# Interface mutations in a nanobody against an actinomycete adhesin

The nanobody covers a largely hydrophobic surface on an adhesin from Actinomycetes, where a helix lies beside several β-strands. Leucine and phenylalanine side chains make up much of this patch, along with an arginine from the helix, a few acidic and polar residues, and short loops.

Target sequence: MLTLTENAQTAVETLTTRAGLPEEGGLRIAEQDSGGFELALVAEPAPGDDVVAQGAARVYVDQRTSQSLTDQQLDVEPSGTGTAFTLTRQ

Starting nanobody sequence: QVQLQESGGGLVQPGGSLRLSCAASGFTPNIKTSYWVRQAPEKGLEWVSTIIHFNDEAYYKDSVKGRFTVSRDNAKNTLYLQMNSLKPEDAAQYYCATIIFQGLDFEFYRGQGTQVTVSS

Here is the predicted structure of the unmutated complex.
């Protein structure tokens, strides 16, 4: 099951709050065929999404990607001109 | 980087209509989610509407459902907000905003806004 650090929880809450999304708004993570990940802010989960809720943060993972993230942790760190999420195995 | 420029604001009577535009330039193919937010003098920033770029699915704040419509023109890289049946409580500075994801990196962009005034 994907877990969030406190830093990742705060980052997701900040993104959804700055976007002004409704209470069910969250970050959606999907795995691309190329092996990378695609992120998007969404106002609600898609049907069949797995839901990771921690505090006010909502992370939605499509079912295919959920299997890839079972034992990973989402974190954040500074990156060049901005911020980056990171995924690491436990 | 992305630049956002809103236009179409103005003064309108209650019950009137306005269409806001938001022109995007720069690395627009990386835009995944666009939204309208507004700020009234006595309130913080308030979400109005969201459109998801890959399927054009739109979401609205309850108080504007049925009156406001968000849409996009891909050829012009332009976001629109059609506002009908305007009420005094809709008066605000309206901003378009977007979040660009590149892999796991993200950046947030917002325009300078356009003013909507509703007066009898």
């Amino acid at each position: 099951m994907l877990t969030l650090t406190e830093n990742a929880q705060t980052a997701v809450e900040t993104l959804t709050t700055r976007a002004g999304l409704p209470e069910e708004g969250g970050l959606r993570i999907a795995e691309q065929d190329s092996g990378g990940f695609e992120l998007a802010l969404v106002a609600e989960p898609a049907p069949g999404d797995d839901v990771v809720a921690q505090g006010a943060a909502r992370v939605y993972v499509d079912q295919r990607t959920s299997q890839s993230l079972t034992d990973q942790q989402l974190d954040v760190e500074p990156s060049g001109t901005g911020t980056a999420f990171t995924l690491t195995r436990q | 980087q992305v630049q956002l420029q809103e236009s179409g604001g103005g003064l309108v009577q209650p019950g009137g209509s306005l269409r806001l535009s938001c022109a995007a330039s720069g690395f627009t193919p990386n835009i995944k989610t666009s939204y309208w937010v507004r700020q009234a003098p006595e309130k913080g920033l308030e979400w109005v509407s969201t459109i998801i770029h890959f399927n054009d699915e739109a979401y609205y704040k309850d108080s504007v459902k049925g009156r406001f419509t968000v849409s996009r023109d891909n050829a012009k890289n332009t976001l629109y907000l059609q506002m009908n049946s305007l009420k005094p409580e809709d008066a605000a500075q309206y901003y378009c905003a977007t979040i660009i994801f590149q892999g796991l990196d993200f950046e947030f962009y917002r325009g300078q806004g356009t003013q909507v005034t509703v007066s009898s």

Residues are numbered sequentially along each chain, with no antibody numbering scheme. All structures and binding outcomes here are computer predictions rather than measurements. Each mutant is made from and compared with the working design, the best one so far, which is initially the starting nanobody.

## 1. F101I

The prediction suggests that F101I leaves affinity for the target lower. In CDR3, F101 rests against target L27, L39, A40 and L41. The shorter, β-branched isoleucine may cover this patch poorly, but the mutant cannot be placed reliably on the target, so its contacts are unknown. F101 stays.

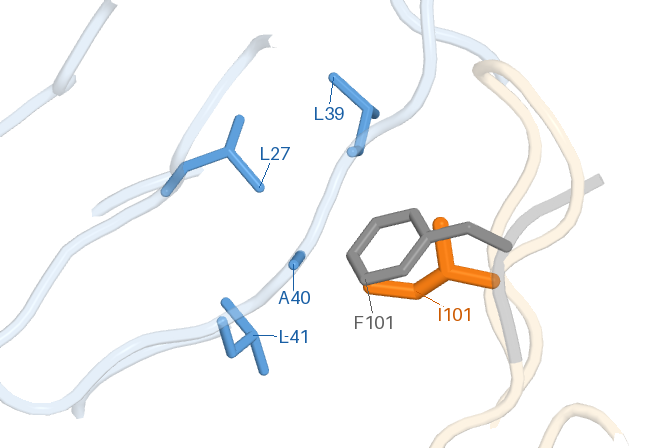
F101I beside target L27, L39, A40 and L41, with the old side chain in gray, the new one in orange and target residues in blue. These views use one predicted model apiece and draw its polar contacts as dashes; the text goes by what most predictions agree on, which may be fewer bonds.

## 2. F101L

Under F101L, predicted affinity moves downward. Of the phenylalanine's target partners, leucine keeps only L39. Binder F106 trades its packing against target T83 for L27 and L39, and binder D105 meets target A84. Hydrophobicity alone seems insufficient at position 101, where a broad ring outperforms both aliphatic side chains. The starting design is kept.

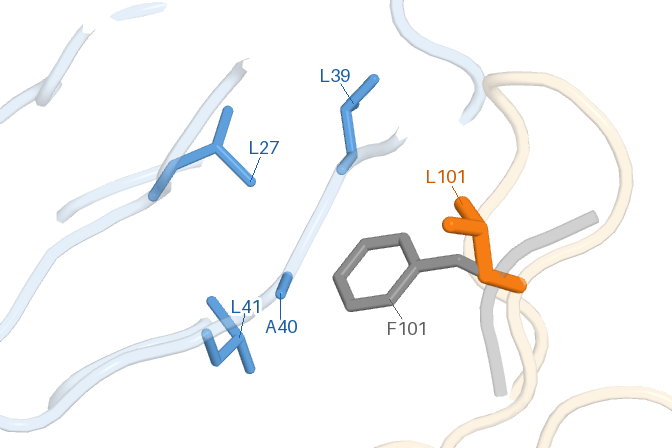
F101L with target L27, L39, A40 and L41.

## 3. F106Y

The F106Y mutant is predicted to bind the target far better. Either ring at this CDR3 position lies against target L15, T83 and F85, and the backbone hydrogen bond with T83 persists. Elsewhere, binder W47 and T50 gain contact with target A19. The added hydroxyl has no evident hydrogen-bond partner, so the benefit may come from a better seating of the nanobody on the helix. F106Y enters the working design.

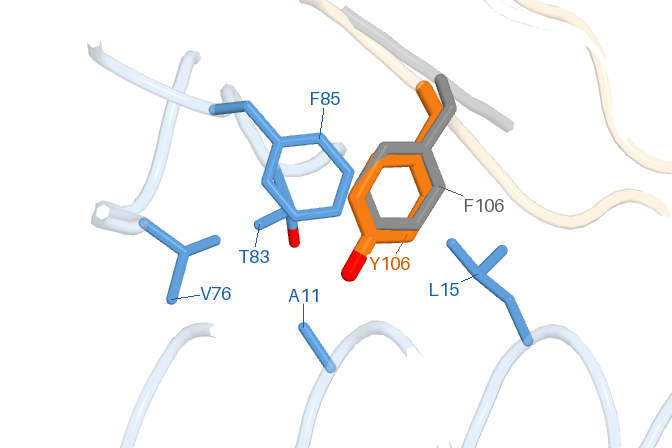
F106Y among target A11, L15, V76, T83 and F85.

## 4. Y59K

For Y59K, computed affinity falls relative to the working design. The CDR2 tyrosine lies against target loop residues P22 and A43, whereas lysine only grazes target E44. A loose approach between opposite charges apparently does not repay the lost ring packing, and Y59 is retained.

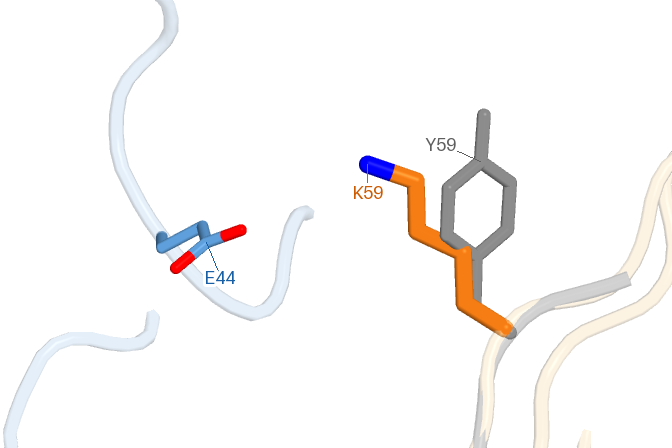
Y59K near target E44, with the old binder superimposed on the new pose.

## 5. Y35E

The modelled outcome of Y35E is a large loss of binding. Y35 in CDR1 packs against target R18. Glutamate makes only marginal contact with target R18 and A19, and binder W47 loses its contact with A19. Although glutamate could in principle pair with the arginine, no salt bridge appears, so the mutation probably trades useful packing for an unpaired charge. It is not kept.

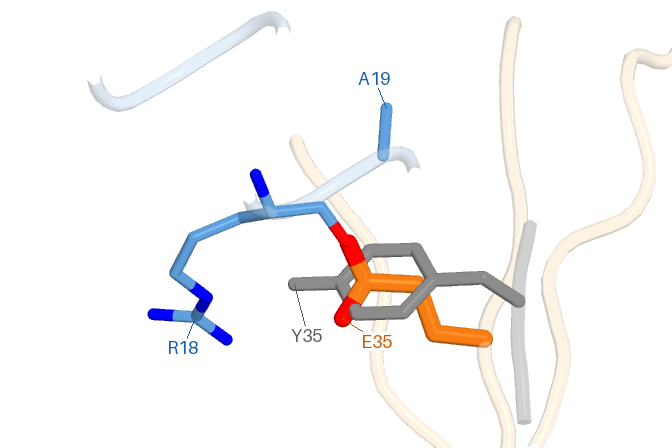
Y35E beside target R18 and A19.

## 6. F101M+Y106S

With F101M+Y106S on the binder, predicted affinity is greatly decreased relative to the working design. Both CDR3 rings contact target L15. Binder F101 also covers target L27, L39, A40 and L41, while binder Y106 covers target T83 and F85. Removing both rings plausibly strips out much of the hydrophobic core, but the mutant's pose is uncertain and the loss cannot be assigned to either mutation. Neither is carried forward.

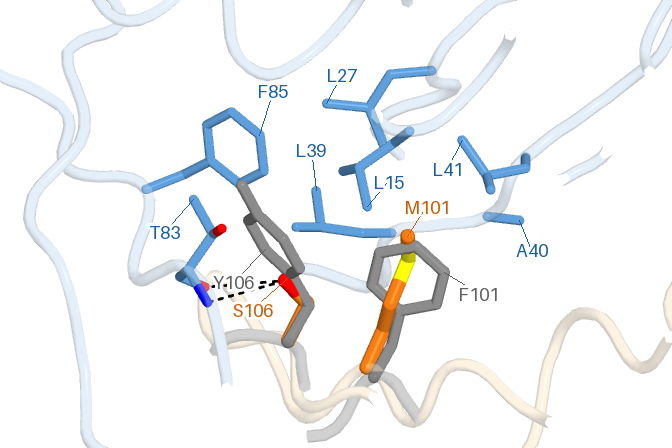
F101M+Y106S with target L15, L27, L39, A40, L41, T83 and F85.

## 7. T50S

It would seem that T50S leaves predicted affinity much lower. T50 in CDR2 packs against target A19 and hydrogen-bonds to its backbone. Serine keeps a hydroxyl yet loses that bond, merely brushing target A19 and L21. The threonine methyl group likely both supplies packing and holds the hydroxyl in position. T50 stays.

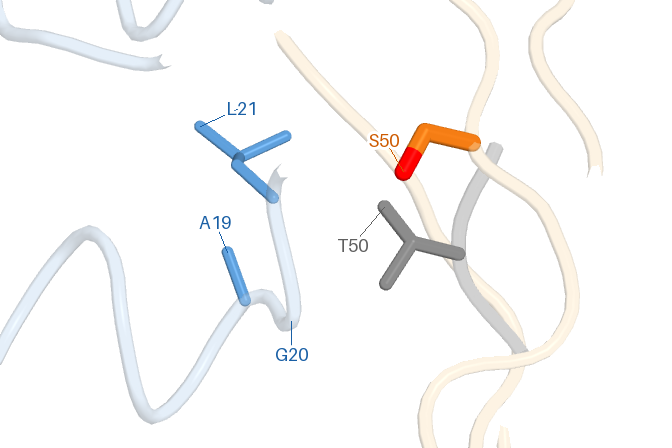
T50S next to target A19, G20 and L21.

## 8. F54E

Under F54E, the computed affinity of the nanobody moves upward. Neither residue at this CDR2 position makes lasting contact with the target, so the contacts do not explain the gain. Glutamate generally suits a solvent-facing site better than phenylalanine does, though that is conjecture here. The working design now carries F54E+F106Y.

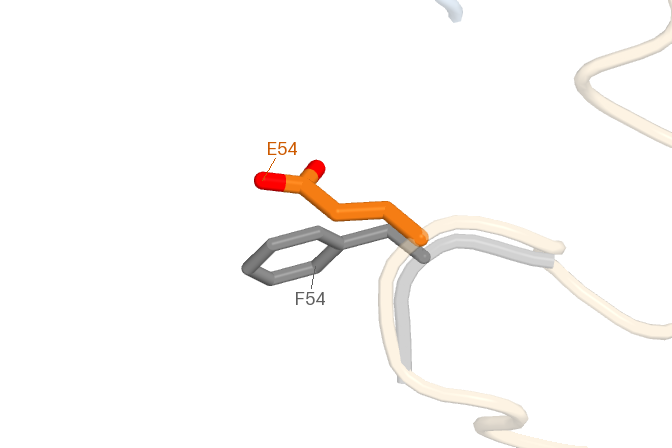
F54E, with no target residue near enough to be drawn.

## 9. G103W

The G103W mutant is expected to bind the target far worse. G103 in CDR3 sits just within reach of target F37 and L39, while tryptophan lies against target G36 instead. The loop may need glycine's small size or backbone freedom to fit against the strand, and the new contact does not appear to compensate. Glycine is retained.

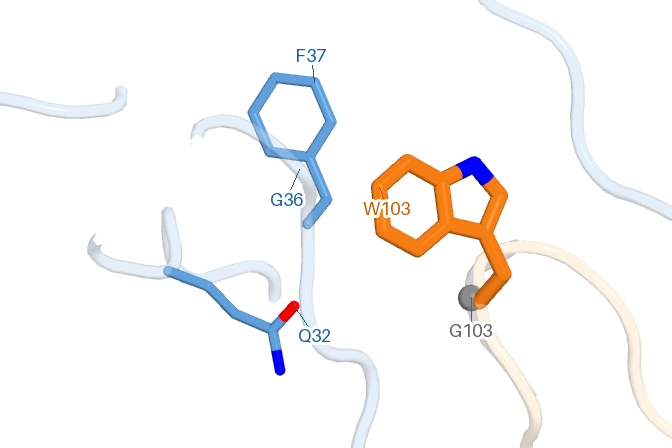
G103W with target Q32, G36 and F37.

## 10. L104F

For L104F, predicted affinity stays about level with the working design. L104 in CDR3 contacts target F37, L39 and F85 and shares a backbone hydrogen bond with F85. Phenylalanine preserves all of this and also reaches target L87. The site seems to accept either hydrophobic side chain, with no evident reward for the extra contact. The working design keeps L104.

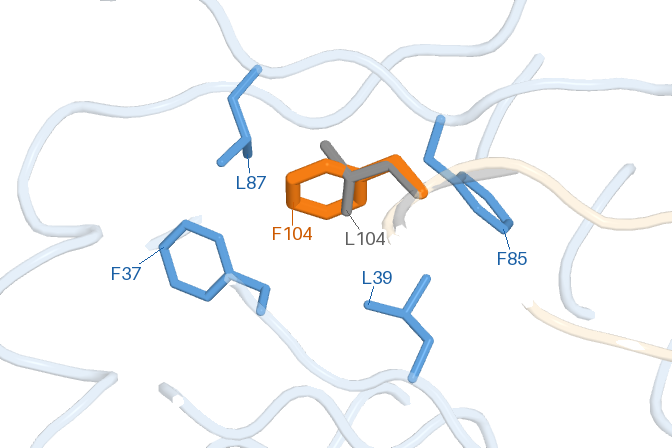
L104F among target F37, L39, F85 and L87.

## 11. T33V+D105Y

The computed outcome of T33V+D105Y is a gain in binding. In CDR1, T33 only skims target A19 and L41, whereas the similarly shaped but nonpolar valine packs against L41. In CDR3, D105 hydrogen-bonds to target S79 and contacts A84; tyrosine instead lies against target S79 and G82 and hydrogen-bonds to the G82 backbone.

Binder F108 also gains contact with target T14. Against this, binder K32 loses its salt bridge to target E38, and binder Y35 loses contact with target A19. The added packing may outweigh these losses, but neither mutation is tested alone, so the credit belongs to the pair. Both join the working design.

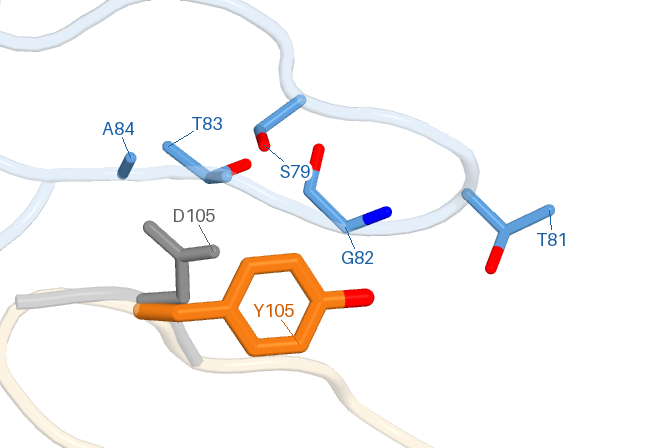
D105Y beside target S79, T81, G82, T83 and A84.

## 12. Y35R

With Y35R on the binder, modelled affinity is decreased relative to the working design. Like tyrosine, arginine packs against target R18, and it adds a hydrogen bond to that residue's backbone. However, it brings a positive charge to another arginine, and binder F108 loses contact with target T14. Taken with Y35E, this suggests that a neutral ring suits the position better than either charge. Y35 stays.

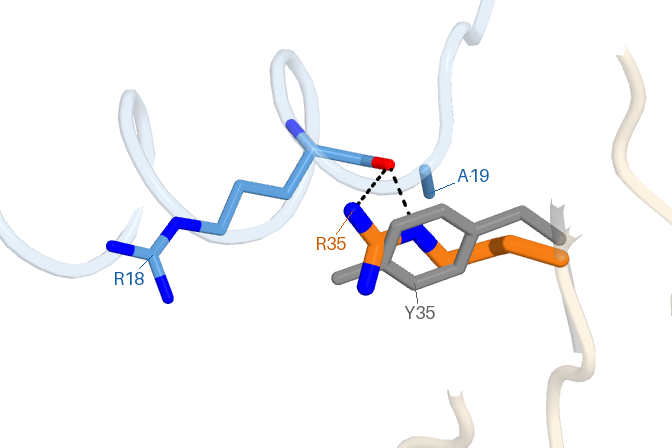
Y35R with target R18 and A19.

## 13. T50Q

The prediction indicates that T50Q leaves affinity much lower. Glutamine loses threonine's packing and hydrogen bond at target A19, making only glancing contact there and at L21. Binder V33 and Y59 also lose their contacts with target L41 and A43, respectively. Since both a smaller and a longer polar residue fare badly, the site appears to depend on threonine's particular shape. T50 is kept.

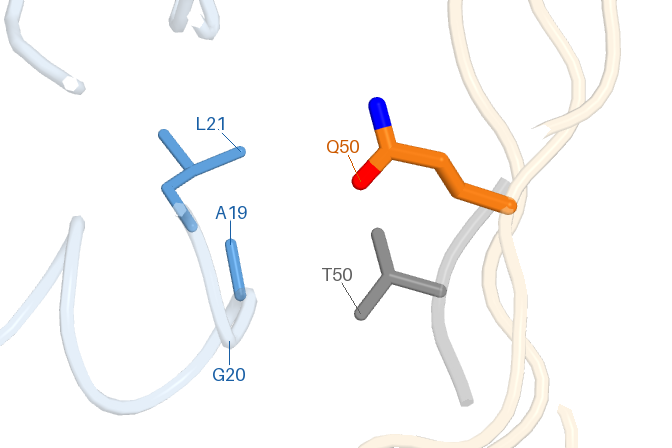
T50Q near target A19, G20 and L21.

## 14. F108R

Under F108R, expected affinity moves downward. F108 in CDR3 spans T14, L15 and R18 on the target helix. Arginine keeps only the L15 packing and places its charge close to target R18. Binder F101 loses target L15, although binder L104 gains target L87. Charge repulsion and reduced coverage of the helix are the likely costs, and F108 is retained.

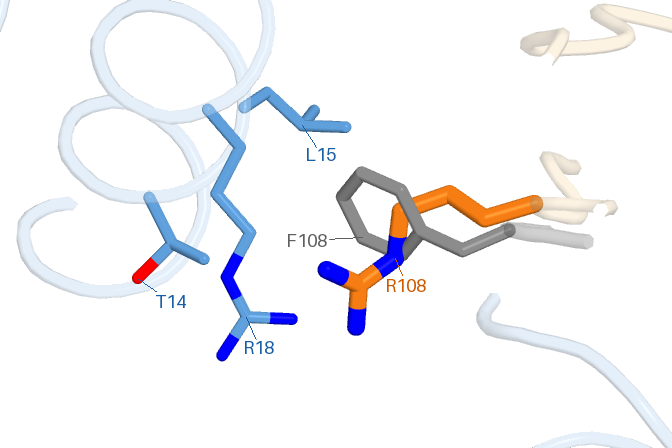
F108R beside target T14, L15 and R18.

## 15. Y106R

The Y106R mutant is predicted to bind the target far worse. Arginine maintains the packing against target T83 and F85 and the backbone hydrogen bond, and it adds another hydrogen bond to T83. It lacks tyrosine's contact with target L15, however, and binder F108 loses target T14. A charged, flexible chain is probably a poor substitute for a ring between leucine and phenylalanine side chains. Y106 stays.

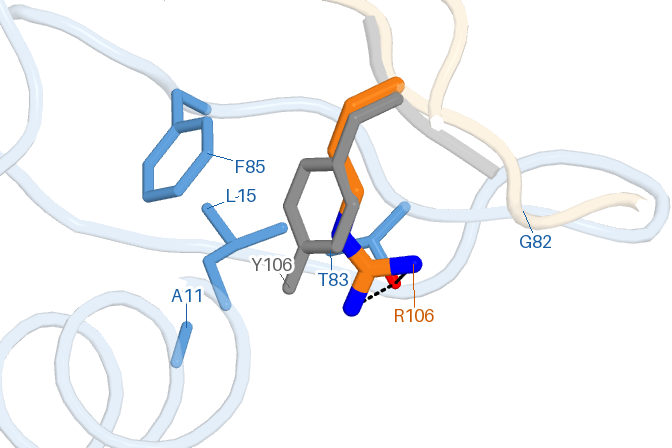
Y106R among target A11, L15, G82, T83 and F85.

## 16. I99F

For I99F, computed affinity falls sharply relative to the working design. I99 in CDR3 touches target L15, and phenylalanine extends this to R18 and L41. Binder Y35 and L104 gain target A19 and L87, respectively, but binder F101, E107 and F108 lose their respective packing against target L15, G82 and T14. The larger ring may crowd the interface and displace its CDR3 neighbours. I99 is retained.

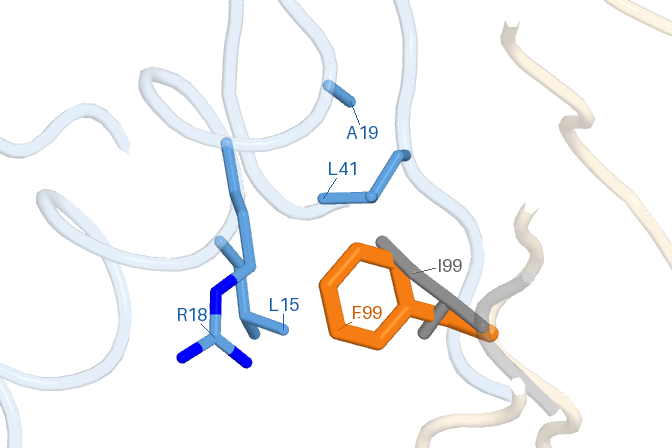
I99F with target L15, R18, A19 and L41.

## Final design

The best design of the series carries T33V+F54E+D105Y+F106Y. It is predicted to bind far better than the starting nanobody, and its interface is modelled with confidence.

Final sequence: QVQLQESGGGLVQPGGSLRLSCAASGFTPNIKVSYWVRQAPEKGLEWVSTIIHENDEAYYKDSVKGRFTVSRDNAKNTLYLQMNSLKPEDAAQYYCATIIFQGLYYEFYRGQGTQVTVSS

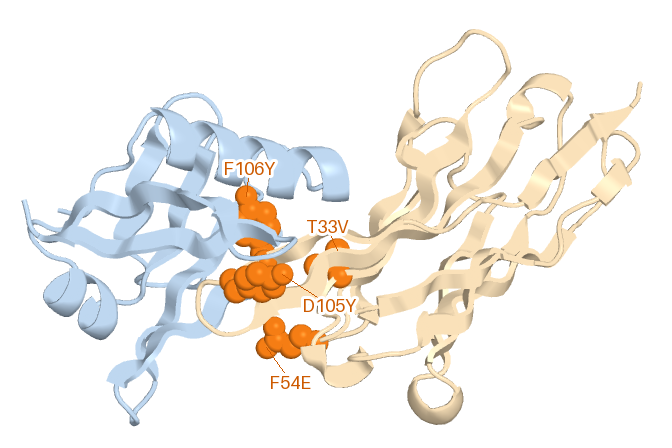
The whole final complex, with the target in pale blue, the binder in pale orange and the side chains that differ from the start as orange spheres.

## What the target wants from a binder

The predictions favor a hydrophobic, aromatic-rich CDR3 spread across target L15, L27, L39, L41 and F85. On the binder, this means phenylalanine at 101 and 108, tyrosine at 106, isoleucine at 99, and either leucine or phenylalanine at 104. The backbones of binder residues 104 and 106 anchor the loop to target F85 and T83.

Around this core, the favored binder has T50 hydrogen-bonded to the backbone of target A19, Y35 against target R18, and Y59 against target P22 and A43. Binder V33 and Y105 are favored as a pair, and glutamate is preferred to phenylalanine at 54 despite making no steady contact.

The predictions disfavor replacing the binder's rings at 35, 59, 106 and 108 with the charged residues tested, or the ring at 101 with an aliphatic chain. They also disfavor bulky rings at 99 and 103, and serine or glutamine at 50. An added hydrogen bond or contact is no assurance of better predicted binding, particularly when it costs packing against the target helix.